The starting design was a nanobody set against the beta-barrel protein YwiB.

Target sequence: MPDKRSVTVSFQSWQQEGAQQSILSGELYKLRSGWTLIYREPPDENGIETINTLFVHENEIRLRRRGTIFLEQSFREGATLPGKMETPYGSHDVEALTSLLEIELSDSGGVIEWKYDLLMQDQEVGSFHVRLDIQEEQAG

Starting binder: QLQLVESGGGLVQAGGSLRLSCTASGSAINMGWFRQGPGKEREFVAGINLIDGSTRYVDSVKGRFTISRDNAKNTLYLQMNSLKSEDTAVYYCDALATKYNIYIYWGKGTRVTVSS

Structure prediction before any mutation:
């Protein structure tokens, strides 16, 4: 069984106009060939949580978001990779052009940071810079 | 942070028409309308893809409702014709937006009552 650790995830996302930061609860699993990080965003106004699952490998991460939307998207520095998004409006093919991916993890946590442009129908629909600071929860 | 403000709801007799409006405070990649009738779950009504202009409708409103957008006013419309008592609901505008993350944002709703 993978070794499970309770973690605090500091989520940071930057835009030209500023940054957003959240402190989230999560779980870090060590696997034979990488890591899995699960972290939860609080429920929205309709009571729906977003659960993020991040599959982490040496040079690639795959993000799965499940909530009001579904997103599955892989990221590899210097690559444009396909992804899929399900929304109440239907299914959408997406792509992520990743310009930065840094992964520094150990059994007690670490940092995952990436930048990407999200494409839909060959148009840039978003530009993201995300950093996760992952820290094993400490006894008070 | 994306704000959505609906208007245009009201009381109307069966067979009548209403036009709902929703003004968004920012950019979106999809917008749409959902509704929640008495004792029912919220259901999709109509949506528009703001990249290519394509539209989708739930079967029960096809041919009666038309979704459209005024890009200059950042305003979404729902023209509702041939209204039935089953269309009685609170109508919510929503938007798929990409600010810091990918989220669905919801308006507070506007009530439509169809009397027989």
């Amino acid at each position: 069984m993978p070794d499970k650790r309770s973690v605090t995830v500091s989520f940071q996302s930057w835009q030209q106009e500023g940054a957003q930061q959240s402190i989230l609860s999560g779980e870090l699993y060590k696997l034979r060939s990488g890591w899995t990080l699960i972290y939860r965003e609080p429920p929205d106004e309709n009571g729906i949580e977003t659960i993020n699952t991040l599959f982490v490998h040496e040079n690639e991460i795959r993000l799965r978001r499940r909530g009001t939307i579904f997103l599955e998207q892989s990221f590899r520095e210097g690559a444009t990779l396909p992804g899929k998004m399900e929304t109440p409006y239907g299914s959408h093919d997406v792509e992520a052009l990743t310009s930065l991916l840094e992964i520094e993890l150990s059994d007690s946590g670490g940092v995952i940071e990436w930048k990407y442009d999200l494409l839909m129908q060959d148009q840039e629909v978003g530009s993201f810079h995300v950093r996760l600071d992952i820290q094993e929860e400490q006894a008070g | 942070q994306l704000q959505l403000v609906e208007s245009g709801g009201g009381l109307v007799q069966a067979g009548g028409s209403l036009r709902l409006s929703c003004t968004a405070s920012g950019s979106a990649i999809n917008m749409g309308w959902f509704r929640q009738g008495p004792g029912k779950e919220r259901e999709f009504v109509a949506g528009i893809n703001l990249i290519d202009g394509s539209t989708r409708y739930v079967d029960s409103v096809k041919g009666r409702f038309t979704i459209s957008r005024d890009n200059a006013k950042n305003t979404l419309y729902l023209q509702m014709n041939s209204l039935k008592s089953e269309d009685t609901a609170v109508y919510y505008c929503d938007a798929l937006a990409t600010k810091y993350n990918i989220y669905i944002y919801w308006g507070k709703g506007t009530r439509v009552t169809v009397s027989s």

Every structure and binding outcome here was computed, and none was measured. Numbering runs sequentially along each chain, without an antibody scheme.

The binder's CDR3 loop lay across the target's strands, with Y100 against target S13, W14 and Q15, and I102 among target I69, M85, L118 and F128. Binder I29 and I51 met target M120 and V125, while binder N30, G32, R56 and D94 surrounded Y89 in a target loop. In each trial, the parent was the best design so far.

## Trial 1: D52S+I104R

Given D52S+I104R, the model expected weaker binding. Serine lost the aspartate's hydrogen bond to target Q121, and arginine kept target T68 and P88 but left I69. Either substitution could have been responsible.

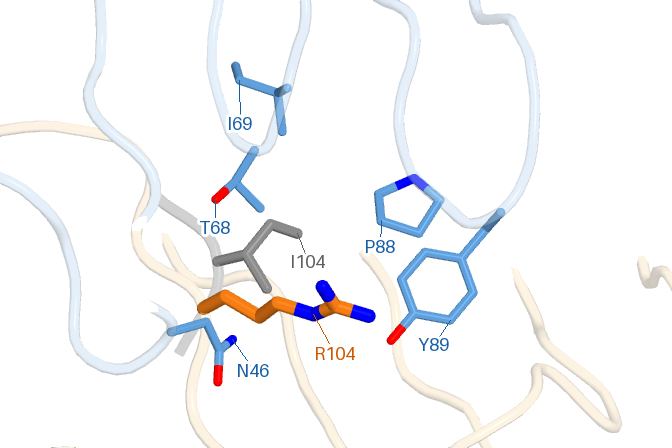
I104R near target T68, I69 and P88, with the old side chain gray, the new one orange and target residues blue. Throughout, dashed lines are the polar contacts of just the one model drawn; the discussion ignores those that don't recur across predictions.

## Trial 2: K99T

With K99T, predicted recognition stayed about the same, and the parent was kept. The lysine's salt bridge to target E17 disappeared, which suggests that it had contributed little.

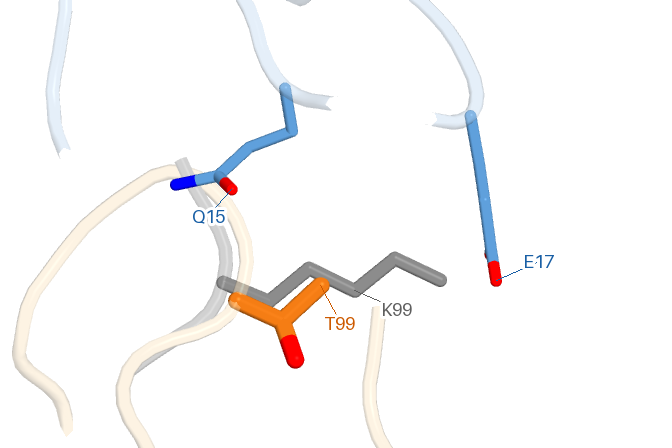
K99T beside target Q15 and E17.

## Trial 3: L96V

L96V brought a predicted affinity gain and was carried forward. Leucine had rested against target T87, whereas valine also met I69 and Y89. Binder N30 gained hydrogen bonds to target T87 and H92, so the shorter side chain may have let the surfaces settle closer.

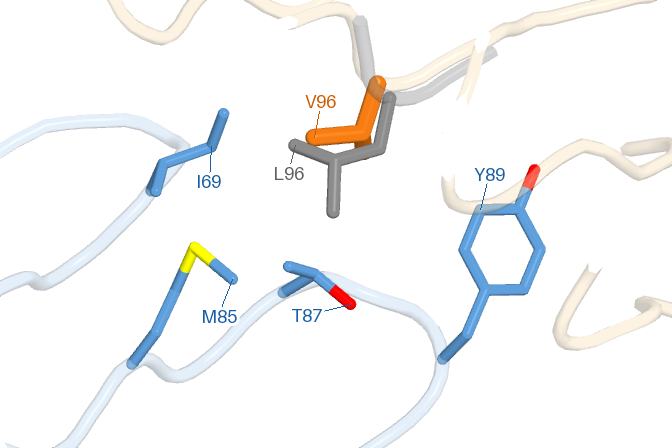
L96V among target I69, M85, T87 and Y89.

## Trial 4: G32F

Modelled binding deteriorated sharply after G32F. Glycine's backbone had hydrogen-bonded to target Y89, and the variant could not be placed reliably. A phenyl ring probably had no room there.

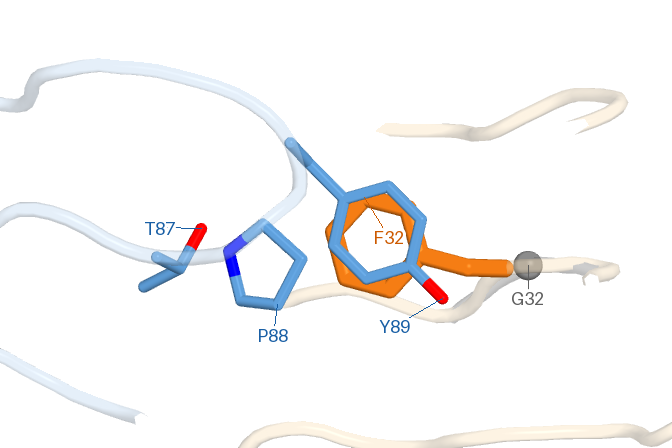
G32F laid onto the parent's pose, near target T87, P88 and Y89.

## Trial 5: N30T

For N30T, the model expected improved binding, and this variant became the parent. Threonine stayed against target Y89 but gave up the hydrogen bonds to T87 and H92. Contacts with target Y89 shifted from binder G32 and D94 to N49 and S54, an arrangement the compact, branched side chain may have favored.

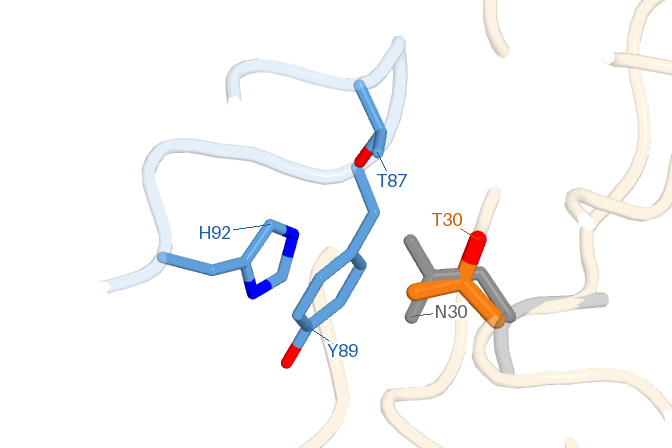
N30T with target T87, Y89 and H92.

## Trial 6: I29F

Once I29F was made, predicted recognition fell steeply. Phenylalanine retained target M85 and V125 and added M120, but binder N49 and S54 lost target Y89. The larger ring may have nudged the binder out of position.

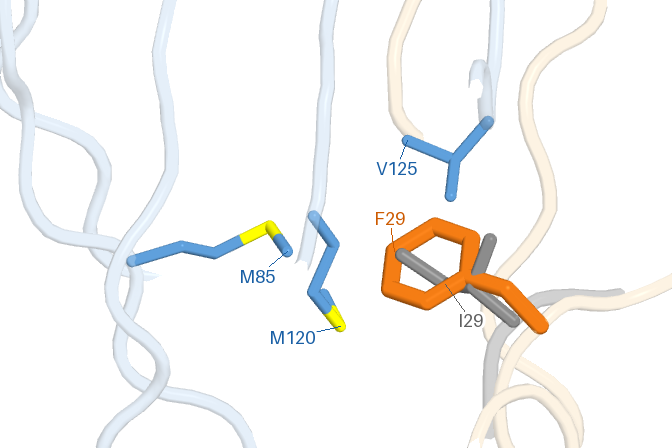
I29F among target M85, M120 and V125.

## Trial 7: G47H+N101D

G47H+N101D gave a large predicted affinity loss. Histidine leaned on target Y89, which glycine had only grazed. Binder N101 had lain against target F11, whereas aspartate put a negative charge near target E41. Repulsion is a plausible cause, though the histidine's effect was not separated out.

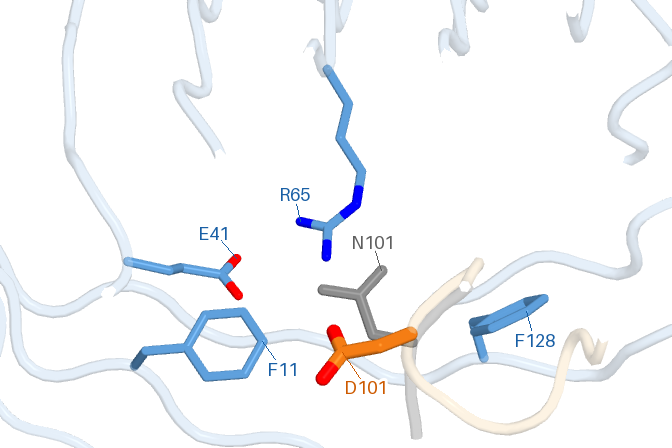
N101D near target F11, E41, R65 and F128.

## Trial 8: S54Y

Computed binding weakened after S54Y. Serine's hydrogen bond to target Y89 vanished, and tyrosine found no lasting contact. Its hydroxyl probably sat too far from the backbone to take over.

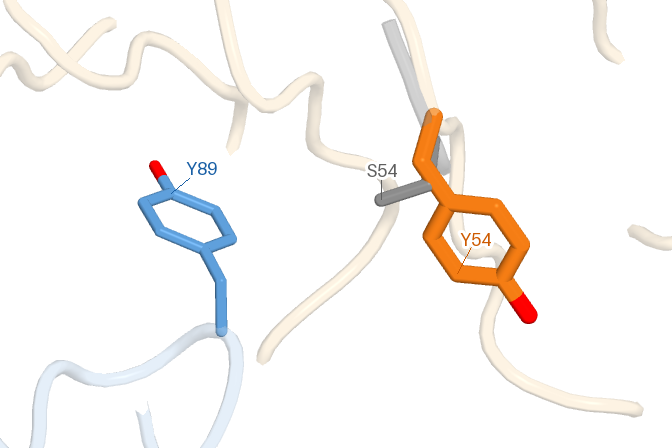
S54Y beside target Y89.

## Trial 9: D52Y

Given D52Y, the model expected diminished binding. Tyrosine still touched target Q121 but lacked the hydrogen bond, suggesting that a short carboxylate suited the glutamine's amide better.

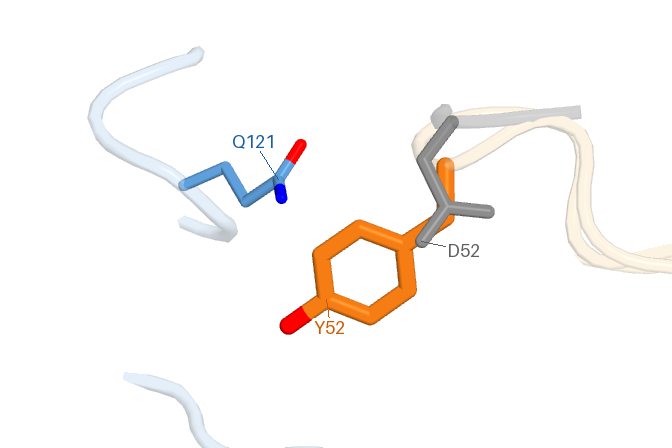
D52Y beside target Q121.

## Trial 10: R56Y

With R56Y in place, predicted recognition declined. Both side chains lay against target Y89, but only arginine hydrogen-bonded to its backbone. That bond may require a long, flexible donor.

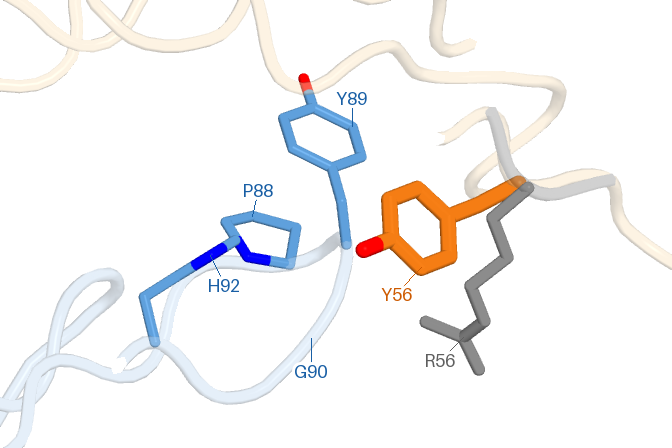
R56Y near target P88, Y89, G90 and H92.

## Trial 11: R56D

R56D produced a large loss in predicted affinity. The short, acidic side chain kept neither the hydrogen bond nor the packing with target Y89, which may explain why it fared worse than tyrosine.

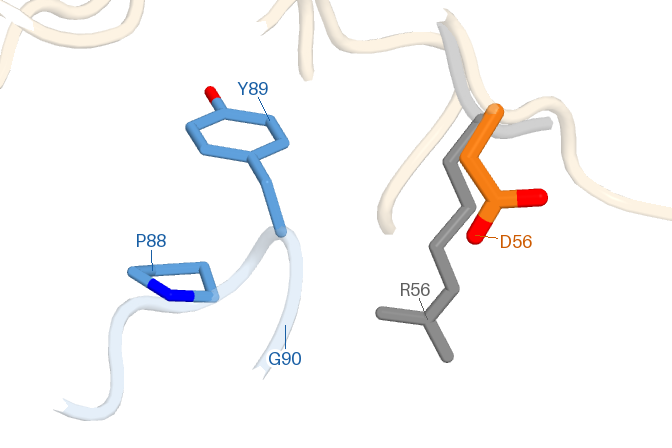
R56D near target P88, Y89 and G90.

## Trial 12: Y103S

Modelled binding deteriorated after Y103S. Tyrosine had hydrogen-bonded to target Q20, while serine merely brushed target R65 and I69. It was apparently too short to bridge the gap.

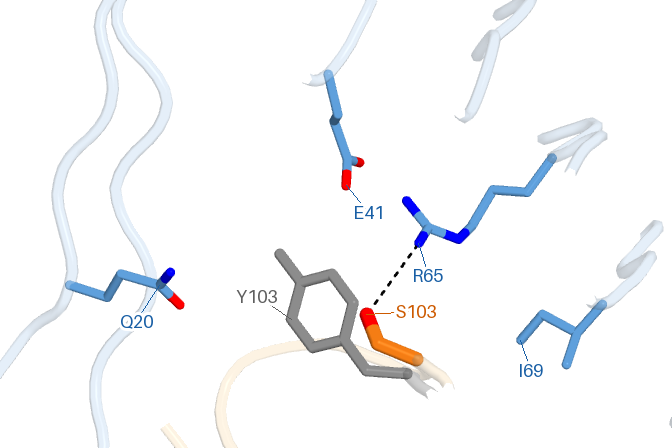
Y103S with target Q20, E41, R65 and I69.

## Trial 13: S54M

For S54M, the model expected weaker binding. Like tyrosine, methionine lost the hydrogen bond to target Y89 and held no stable contact, again pointing to a small polar residue at this position.

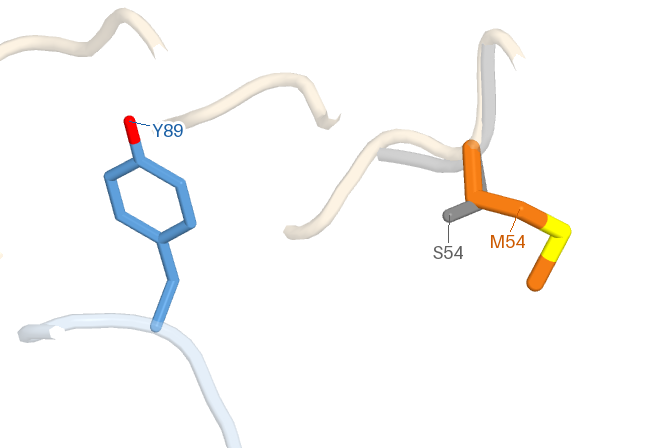
S54M beside target Y89.

## Trial 14: T98S+Y103D

When T98S+Y103D was made, predicted recognition dropped sharply. Serine preserved threonine's contact with target F128 and its hydrogen bond to the target V125 backbone. Aspartate traded the bond to target Q20 for a salt bridge with target R65, but also approached the like-charged target E41. That makes Y103D the likelier cause, although neither substitution was tried alone.

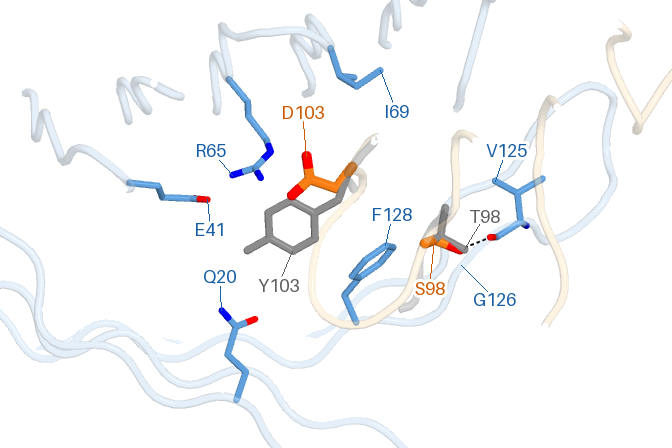
T98S+Y103D with target Q20, E41, R65, V125 and F128.

## Trial 15: R56Y+V96L

R56Y+V96L led to a large predicted affinity loss. Tyrosine lost arginine's hold on target Y89 altogether, and leucine only skimmed target T87, where valine had rested. Since R56Y alone cost less, restoring leucine probably added to the damage.

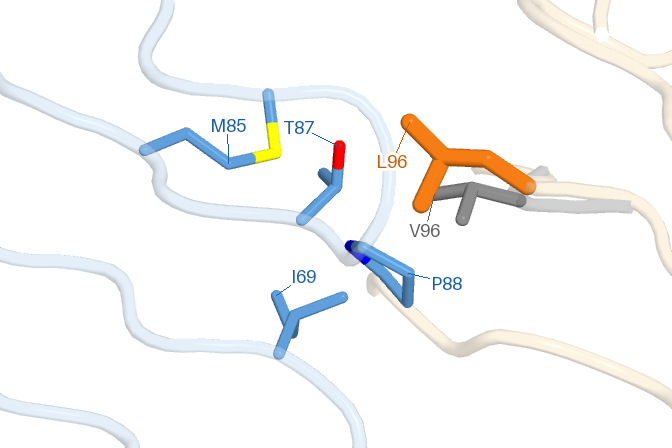
V96L among target I69, M85, T87 and P88.

## Trial 16: D94F+Y100F

Computed binding improved after D94F+Y100F, and both substitutions were carried forward. Binder D94 had no persistent target contact in the parent, whereas F94 settled against target P88. Binder F100 kept all of tyrosine's contacts, including the backbone hydrogen bond to target S13. Aromatic rings pair well with proline, but the gain cannot be assigned to either substitution alone.

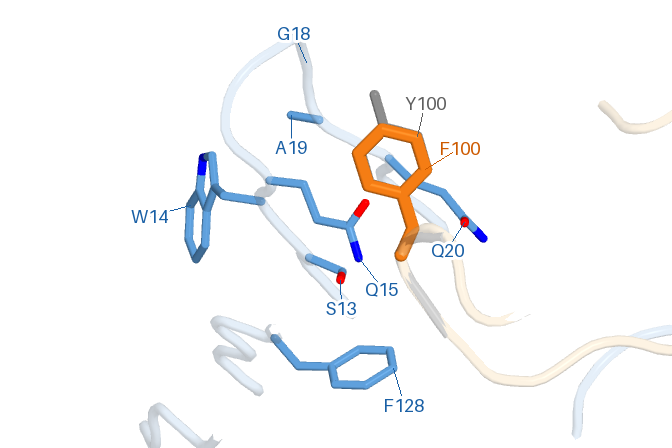
Y100F alongside target S13, W14, Q15, G18, A19 and Q20.

## Trial 17: T30N

Given T30N, the model expected much weaker binding. Threonine had fitted against target T87 and Y89, while asparagine made only glancing contact with these and target H92. Its earlier hydrogen bonds did not return, supporting the idea that threonine's shape fitted better.

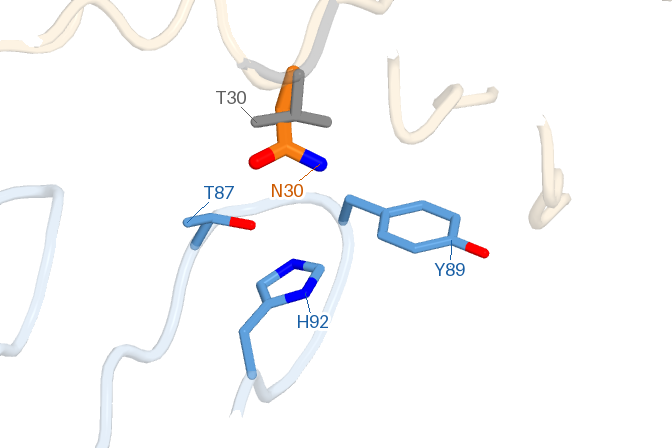
T30N with target T87, Y89 and H92.

## The best design

The variant from trial 16 ranked highest, carrying N30T+D94F+L96V+Y100F. Its predicted binding was far better than the starting design's, and its interface was modelled with confidence.

Final binder: QLQLVESGGGLVQAGGSLRLSCTASGSAITMGWFRQGPGKEREFVAGINLIDGSTRYVDSVKGRFTISRDNAKNTLYLQMNSLKSEDTAVYYCFAVATKFNIYIYWGKGTRVTVSS

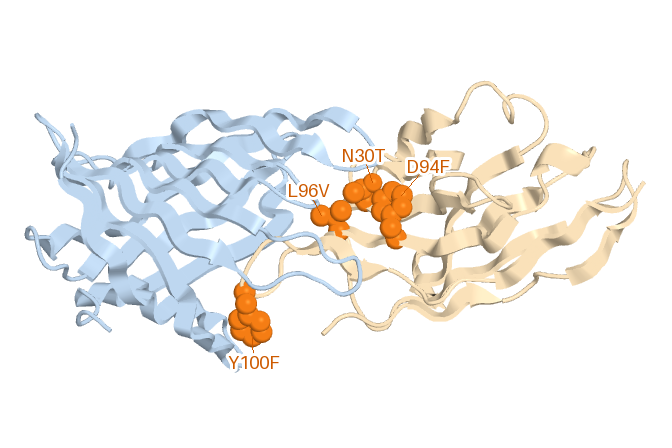
The final complex, with the target pale blue, the binder pale orange and side chains that differ from the start as orange spheres.

## What YwiB wants from a binder

The predictions favor a close fit around target T87, P88 and Y89. On the binder, that means compact, branched residues at 30 and 96, a small hydrogen-bonding serine at 54, and arginine at 56. Binder F34, F44 and F94 supplied aromatic surfaces for target P88, though F94 was only tested together with F100.

Along the target's strands, the best model placed binder I29, I51 and I102 against hydrophobic side chains and an aromatic ring at binder position 100 beside target W14. The favored polar contacts joined binder D52 to target Q121 and binder Y103 to target Q20, while the salt bridge from binder K99 appeared dispensable.

The predictions argue against added bulk at binder positions 29, 32, 52 and 54, and against aspartate at 56. More tentatively, since the evidence came from paired substitutions, they also disfavor negative charge at binder positions 101 and 103, close to target E41.